Engineer: A glutamate sits between a phenylalanine and a proline in our target, bovine von Willebrand factor A domain-containing protein 7 (VWA7).

The target sequence is: ASSLSFVLDTTGSMGEEINAAKIQARHIVEQRRGTPMEPTQYVLVPFHDPGFGPVFTTSDPDSFWQQLNEMHALGGGDEPEMCLSALELALLHTPPLSDIFVFTDASPKDAFLTNRVESLTQERRCRVTFLVTEDPSRAQGRARREVLSPLRFEPYEAVALASGGEVIFTEDQYIQDVAAIVGDSIADLVTLPL

The starting binder is a nanobody: QLQLVESGGGLVQPGGSLRLSCAASGFTFSYYGMAWVRQPHGKGLEYIATISGSGSRTYYSDSVKGRFTISRDNAKNTLYLQMNSLKPEDTAMYYCATPRYWSGGYEDYKGQGTQVTVSS

In silico complex, binder last:
């Protein structure tokens, strides 16, 4: 009995990432349909600047799929987003021993929550995987004088490590393929005792 | 109290090698990624290498790729930079950095630095 939980950056640049989340959800649902390992709950938490949420929770995969289909990338905001706030909310609504997938192209605006979220992943025994469509070494921000630290994604690395998950950096053109591969890996992990 | 202390700098001839160390204390070292950052005299900061908390991921700037190697020893709370094939353009103050965040913001905390001078 587990949840499939998604935390989605819905800023204007995220169209491919939203599609990737749809593909991944389809893979997991289809591979587990009619088995004891079928997710019993689906959780979706969108985020953007300045807001995050609301939480969408359902036991019906068709309702979840419909909610995802209604998601659209919104107009731009500042590059840092409220990712960790959304993730905290998802963790509070996700049953133990579940996987949570985070899709974003931006570093967190709310990095001060890092230690809180780390603790919550361990308390809830949830594995968090970040799919980030950005080059962490990119130093030039959008503002003329902005210099981006390559360490700006370290909060995501810290949370992933604490939870037993990982951070995957990729590009828009590959995100759908990467999400499918990650979804297949989760299906394989379910067949192994741990 | 968080502290980062760099050492190992000095004067070296072009083509030479140096190994920098950064001793860390006051936080759980293995939880956080680290970077080496350099500042040539009168110029801005340049992030030249990063390493994840576990040591499994590294990134290098084009200016040092293939010549410098970042590593860490989490049992000793120490970050390293092996610098080979040094050039005069590598002359700079070298800092180690780690992310620090609080309710109002984020910054890369840096130590006091160690000077590297590459000269004939």
């Amino acid at each position: 009995a587990s949840s499939l939980s998604f935390v989605l950056d819905t800023t204007g640049s995220m169209g491919e990432e939203i599609n990737a989340a749809k593909i991944q959800a389809r893979h997991i649902v289809e591979q587990r349909r009619g088995t004891p390992m079928e997710p019993t709950q689906y959780v979706l938490v969108p985020f953007h600047d300045p807001g995050f949420g609301p939480v969408f929770t359902t036991s019906d995969p068709d309702s979840f799929w419909q909610q995802l289909n209604e998601m659209h990338a919104l107009g731009g905001g500042d590059e840092p987003e409220m990712c960790l706030s959304a993730l905290e909310l998802a963790l509070l609504h996700t049953p133990p021993l579940s996987d949570i997938f985070v899709f974003t192209d931006a570093s967190p605006k709310d990095a001060f929550l890092t230690n809180r979220v780390e603790s919550l992943t361990q308390e809830r025994r949830c594995r968090v995987t970040f799919l980030v469509t950005e080059d962490p070494s990119r130093a030039q921000g959008r503002a003329r004088r902005e210099v981006l630290s390559p360490l700006r994604f370290e909060p995501y690395e810290a949370v992933a490590l604490a939870s037993g998950g990982e951070v995957i950096f990729t590009e828009d053109q590959y995100i759908q393929d990467v999400a499918a591969i990650v979804g297949d890996s989760i299906a394989d992990l379910v067949t192994l005792p741990l | 109290q968080l502290q980062l202390v760099e050492s190992g700098g000095g004067l070296v001839q072009p083509g030479g090698s140096l190994r920098l160390s950064c001793a860390a204390s006051g936080f759980t070292f293995s939880y956080y990624g680290m970077a080496w950052v350099r500042q040539p005299h009168g110029k801005g900061l340049e992030y030249i290498a990063t390493i994840s908390g576990s040591g499994s991921r590294t990134y290098y700037s084009d200016s040092v790729k293939g010549r410098f190697t970042i590593s860490r020893d989490n049992a000793k709370n120490t970050l390293y930079l092996q610098m080979n094939s040094l050039k005069p353009e590598d002359t700079a103050m070298y800092y180690c950095a780690t992310p620090r965040y609080w309710s109002g913001g984020y910054e890369d905390y840096k130590g006091q630095g160690t000077q590297v001078t590459v000269s004939s």

Analyst: Every structure and outcome we discuss is a model's prediction, plausible but untested by experiment. Numbering runs sequentially along each chain and follows no antibody scheme.

Engineer: What happens with p.Gly53Trp, p.Trp102Phe and p.Ser103Ile, in the binder's second and third binding loops?

Analyst: The starting design is our reference, the best so far, but it has no reliable placement on the target, so these residues have no known contacts. Predicted binding is just as poor in the mutant. It cannot be placed either, and the reference stays.

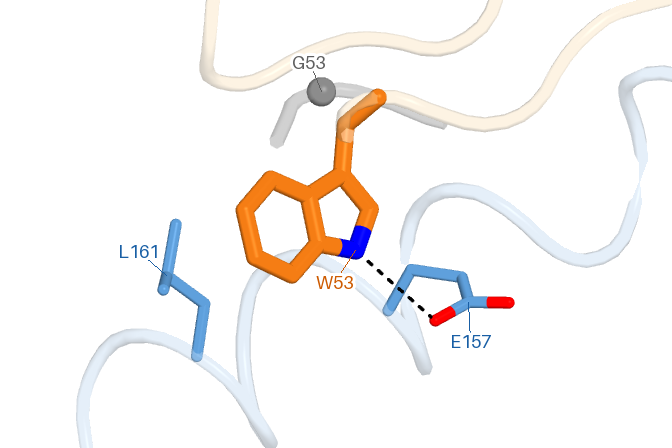
Close-up of p.Gly53Trp, with the old side chain gray, the new one orange, and target Glu157 and Leu161 blue. These views use one predicted model apiece and draw its polar contacts as dashes; only those that persist from model to model count as bonds in the text.

Engineer: And p.Tyr31Arg with p.Ser103Gly?

Analyst: Again the old residues have no assignable partners. The pair is predicted to make no difference. Adding charge to the first loop and flexibility to the third leaves the pose unresolved, so neither is kept.

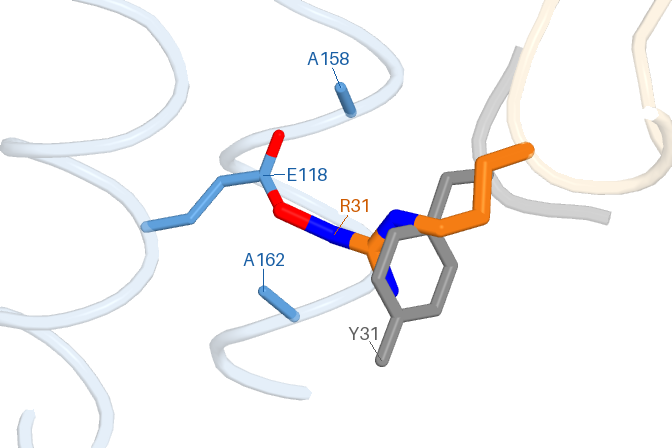
The p.Tyr31Arg substitution with target Glu118, Ala158 and Ala162.

Engineer: How about p.Ser54Arg, p.Trp102Phe and p.Tyr106Trp?

Analyst: Their original contacts are equally unknown, and the predicted effect is neutral. An arginine and two aromatic exchanges yield no dependable interface, so we keep the starting design.

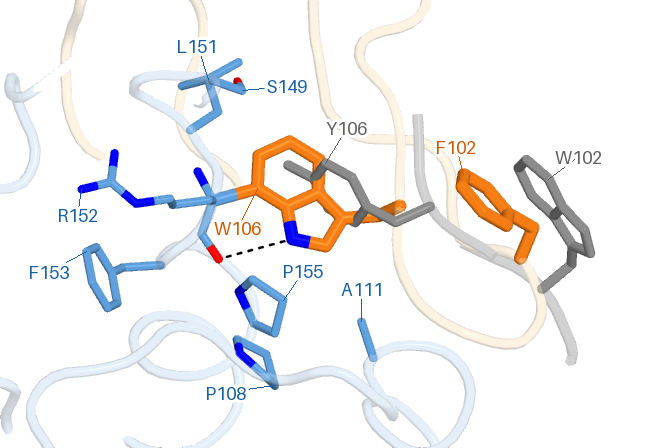
Substitutions p.Tyr106Trp and p.Trp102Phe with target Pro108, Ala111, Ser149, Leu151, Arg152, Phe153 and Pro155.

Engineer: What about p.Tyr101Trp with p.Trp102Ser?

Analyst: Neither third-loop aromatic has a defined contact beforehand. This mutant is predicted to improve binding and becomes the reference. Trp101 lies against target Ala111, Thr114, Glu154, Pro155 and Ala158 and hydrogen-bonds to target Asn115, while Ser102 grazes target Phe112. The broad indole may suit this helical surface, or removing bulk at 102 may let the loop settle. This mutant cannot separate the two.

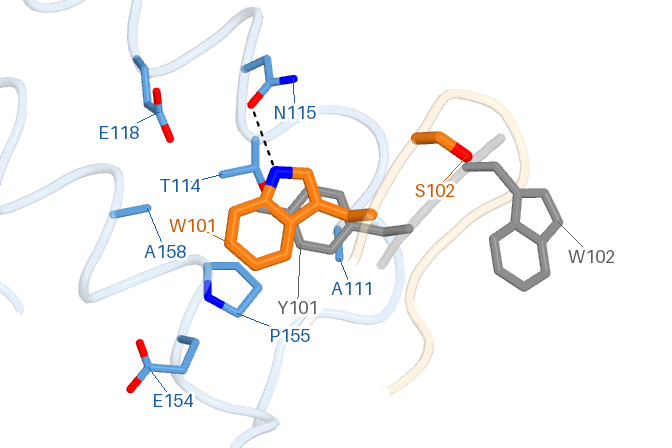
Substitutions p.Tyr101Trp and p.Trp102Ser with target Ala111, Thr114, Asn115, Glu118, Glu154, Pro155 and Ala158.

Engineer: What do p.Ser52Arg, p.Arg100Lys and p.Trp101Tyr do?

Analyst: Ser52 and Arg100 have no lasting hold on the target, whereas Trp101 makes the contacts just described. Predicted affinity decreases, and the reference stands. The pose becomes uncertain, perhaps because this version of the binder depends on the indole, though any of the three substitutions could contribute.

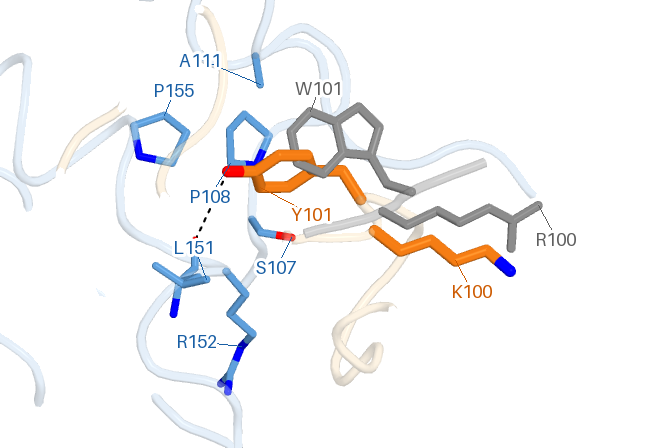
Substitutions p.Trp101Tyr and p.Arg100Lys, the old binder overlaid on the new pose, with target Ser107, Pro108, Ala111, Leu151, Arg152 and Pro155.

Engineer: And p.Ser52Arg with p.Tyr106Trp?

Analyst: Ser52 has no steady partner. Tyr106 rests against target Ala111, Arg152 and Pro155 and hydrogen-bonds to the backbone of target Leu151. The combination is predicted to be damaging and is dropped. With no trustworthy pose, there are no new contacts to explain why.

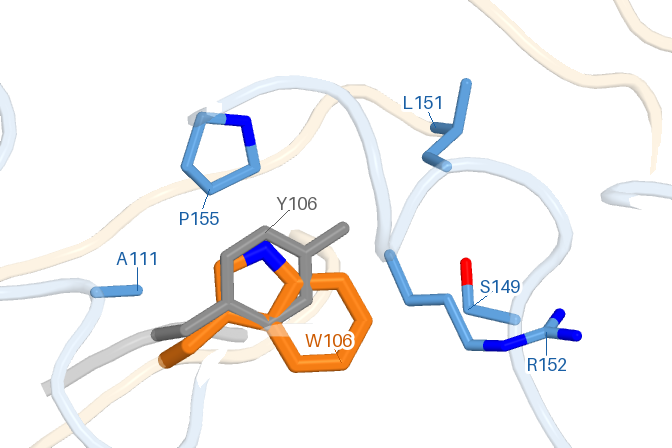
The p.Tyr106Trp substitution with target Ala111, Ser149, Leu151, Arg152 and Pro155.

Engineer: How does p.Thr50Tyr with p.Trp101Tyr fare?

Analyst: Thr50, at the foot of the second loop, touches target Pro150, and Trp101 covers its helical patch. Predicted affinity increases, making this the reference, with Ser102 retained. Tyr50 reaches target Pro150 and Leu151 and hydrogen-bonds to Glu154. Tyr101 meets target Thr114 and Pro155 and bonds to the Glu154 backbone, while binder Tyr106 leaves Pro155. Tyrosine at 50 plausibly helps by offering a ring to the nonpolar residues and a hydroxyl to the carboxylate, though its effect is not isolated.

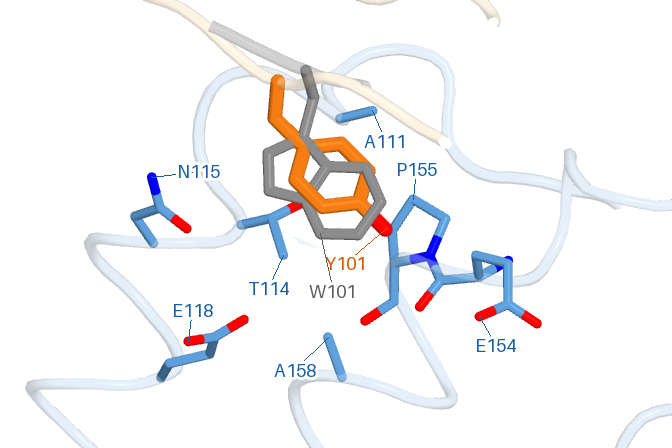
The p.Trp101Tyr substitution with target Ala111, Thr114, Asn115, Glu118, Glu154, Pro155 and Ala158.

Engineer: What about p.Tyr50Met with p.Tyr106Trp?

Analyst: Tyr50 holds those three target residues, and Tyr106 bonds to the target's Leu151 backbone. This mutant is predicted to impair binding, so the reference stays. Met50 still touches Pro150 and Leu151 but lacks the bond to Glu154. Trp106 covers target Ala111, Thr114 and Pro155, while binder Tyr101 trades the latter two for target Phe112. The missing hydroxyl at 50 is a likely cost, although the rearranged third loop may matter too.

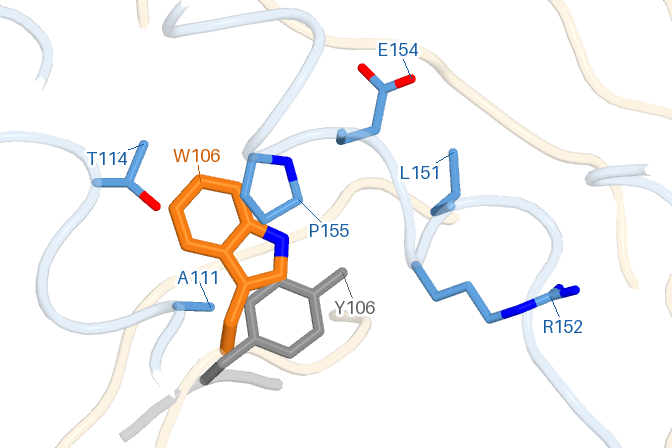
The p.Tyr106Trp substitution with target Ala111, Thr114, Leu151, Arg152, Glu154 and Pro155.

Engineer: And p.Ser102Phe with p.Ser103Ile?

Analyst: Ser102 only brushes target Phe112, and Ser103 has no regular contact. Predicted affinity decreases sharply, and both serines stay. The mutant has no credible placement. Two bulky hydrophobic side chains may disturb the loop's shape, since there is little direct contact to lose.

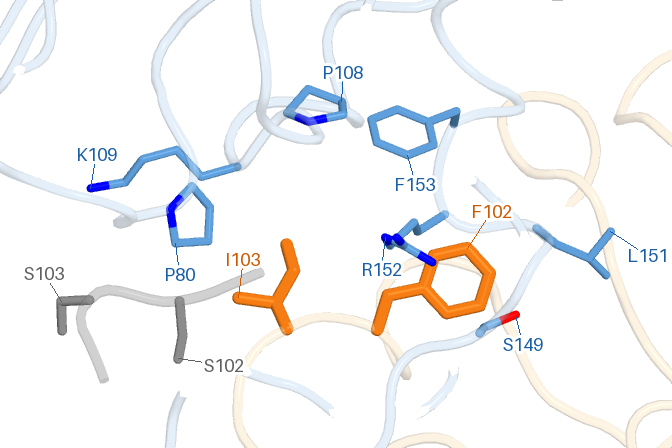
Substitutions p.Ser102Phe and p.Ser103Ile, the old binder overlaid on the new pose, with target Pro80, Pro108, Lys109, Ser149, Leu151, Arg152 and Phe153.

Engineer: What comes of p.Ser52Arg with p.Gly53Tyr?

Analyst: Neither second-loop residue consistently reaches the target. The pair is predicted to be advantageous, and both enter the reference. Arg52 lies along target Glu157 and forms salt bridges with it and Glu166, while Tyr53 rests on target Leu161. Matching charges and covering a leucine probably extend the interface. Arg52 also appears in two earlier mutants with lower predicted affinity, so any benefit may depend on the surrounding sequence.

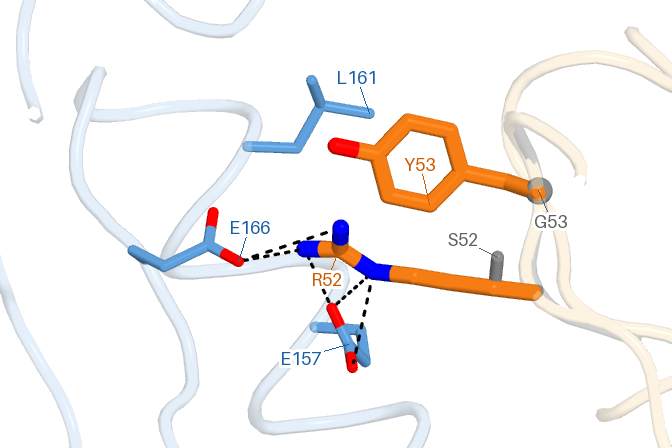
Substitutions p.Ser52Arg and p.Gly53Tyr with target Glu157, Leu161 and Glu166.

Engineer: What does p.Gly104Asp do alone?

Analyst: Gly104, in the third loop, has no stable target contact. The substitution is predicted to be damaging, and the reference is unchanged. Asp104 finds no partner either, but contacts shift elsewhere. Binder Tyr47, Tyr50 and Arg52 lose packing against target Leu148, Glu154 and Glu157, respectively. Meanwhile, binder Tyr31 gains target Leu192, Tyr50 gains Pro136, and Arg52 bonds to the Val167 backbone. Replacing a flexible glycine may alter how this binder sits.

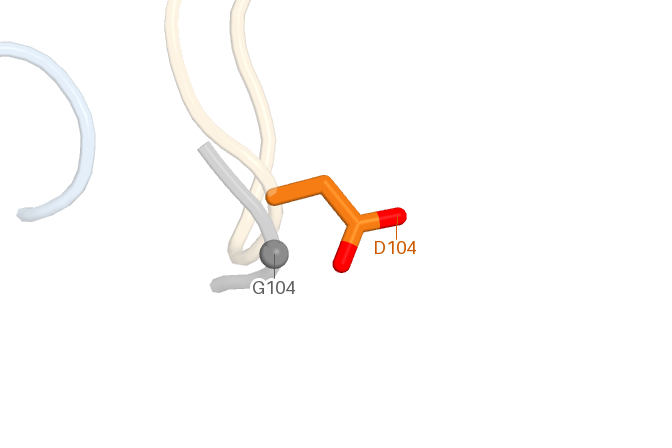
The p.Gly104Asp substitution, with no target residue near enough to draw.

Engineer: And p.Gly104Asp together with p.Tyr106Trp?

Analyst: Gly104 is unengaged, and Tyr106 has its bond to the target's Leu151 backbone. Predicted affinity increases slightly, so both substitutions join the reference. Asp104 still lacks a partner, and binder Tyr47 loses target Leu148, but Trp106 spreads over target Ala111, Thr114, Glu154 and Pro155. Comparison with Asp104 alone credits the tryptophan in this setting, probably for its wider packing surface. It also makes Met50 the likelier culprit in the earlier pairing.

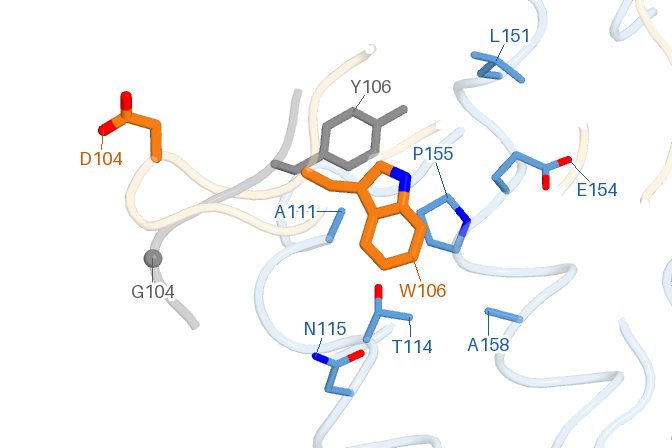
Substitutions p.Tyr106Trp and p.Gly104Asp with target Ala111, Thr114, Asn115, Leu151, Glu154, Pro155 and Ala158.

Engineer: How about p.Arg57Asn with p.Asp108Phe?

Analyst: Binder Arg57 forms a salt bridge with target Glu157 and leans on Phe169. Binder Asp108 hydrogen-bonds to target Ser149 and touches Leu151. The mutant is predicted to impair binding severely and is discarded. No reliable pose remains. Asparagine cannot supply the charge, nor phenylalanine the side-chain hydrogen bond, so either loss could be responsible.

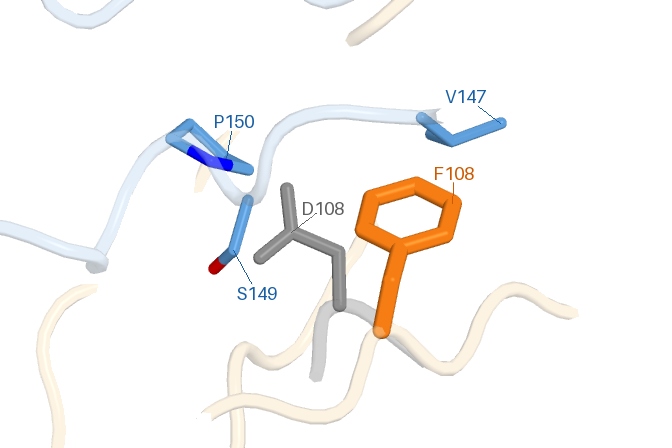
The p.Asp108Phe substitution, the old binder overlaid on the new pose, with target Val147, Ser149 and Pro150.

Engineer: What happens with p.Tyr32His and p.Trp106Arg?

Analyst: Tyr32, in the first loop, skims target Glu154, while Trp106 covers target Ala111, Thr114, Glu154 and Pro155. The pair is predicted to be slightly advantageous and becomes the reference. His32 makes the same faint contact, and Arg106 has no persistent partner. The contacts do not explain the gain, but they suggest the tryptophan's packing is dispensable.

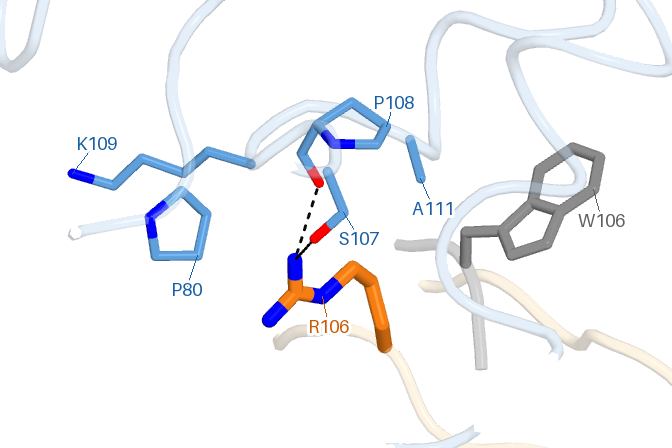
The p.Trp106Arg substitution, the old binder overlaid on the new pose, with target Pro80, Ser107, Pro108, Lys109 and Ala111.

Engineer: And p.Tyr101Lys?

Analyst: Tyr101 now sits against target Ala111 and Pro155. Predicted affinity decreases, so tyrosine stays. Lys101 touches target Asn115 and forms a salt bridge with target Glu118, and binder Arg106 bonds to the backbone of target Lys109. However, binder Tyr50 loses its packing against Glu154, and Arg57 loses both Glu157 and Phe169. The new charge pair may draw the binder away from more valuable contacts.

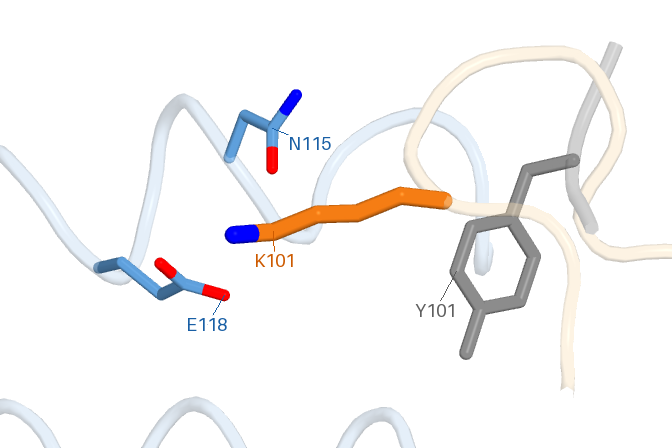
The p.Tyr101Lys substitution, the old binder overlaid on the new pose, with target Asn115 and Glu118.

Engineer: What about p.Gly33Lys, p.Met34Lys and p.Ala35Phe?

Analyst: The Gly33 backbone hydrogen-bonds to target Glu154. Met34 lightly touches target Leu151, and Ala35 sits against it. This mutant is predicted to be highly damaging and is not kept. It cannot be placed with confidence. Large side chains at 33 and 35 may crowd a close fit, and lysine at 34 may put charge into the nanobody's core.

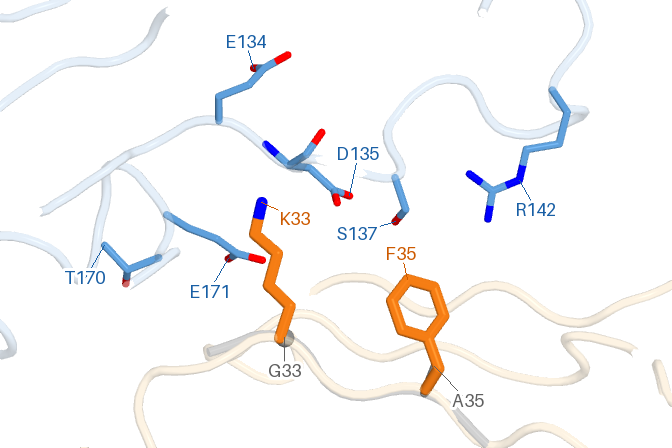
Substitutions p.Gly33Lys and p.Ala35Phe, the old binder overlaid on the new pose, with target Glu134, Asp135, Ser137, Arg142, Thr170 and Glu171.

Engineer: Which design comes out best overall?

Analyst: The one carrying p.Tyr32His, p.Thr50Tyr, p.Ser52Arg, p.Gly53Tyr, p.Trp102Ser, p.Gly104Asp and p.Tyr106Arg. It is predicted to bind far better than the start, with a confidently modelled interface.

Its sequence is: QLQLVESGGGLVQPGGSLRLSCAASGFTFSYHGMAWVRQPHGKGLEYIAYIRYSGSRTYYSDSVKGRFTISRDNAKNTLYLQMNSLKPEDTAMYYCATPRYSSDGREDYKGQGTQVTVSS

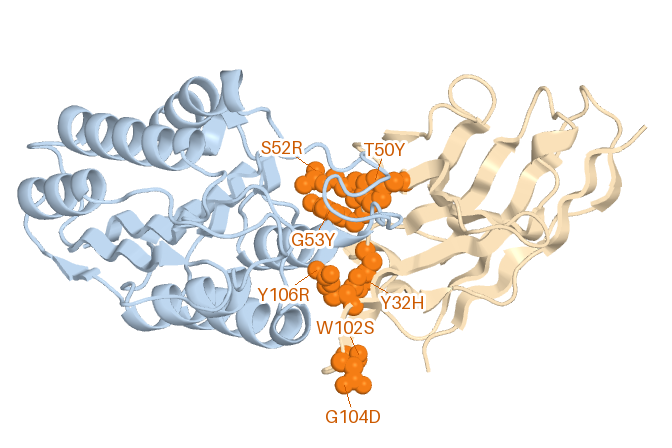
The whole final complex, with the target pale blue, the binder pale orange, and side chains that differ from the start as orange spheres.

Engineer: So what does this target want from a binder?

Analyst: The predictions favor a close fit around target Leu151 and Glu154. Binder Tyr50 supplies a ring and a hydroxyl, small Gly33 and Ala35 sit close in, Pro99 packs against both target residues, and Asp108 bonds to neighboring Ser149. Arginines at binder positions 52 and 57 complement the target's acidic patch of Glu157 and Glu166. Binder tyrosines cover the surroundings: 31 and 53 on target Leu161, 47 around Pro150, 59 by Pro136, and 101 on Ala111 and Pro155.

They also favor an aromatic over lysine at 101, even when lysine gains a salt bridge, while 106 need not touch the target. They disfavor methionine at 50, bulky hydrophobic residues at 102 and 103, added bulk and charge across 33 to 35, and losing Arg57 and Asp108. Most of these lessons come from grouped substitutions, so they are firmer for the groups than for any single position.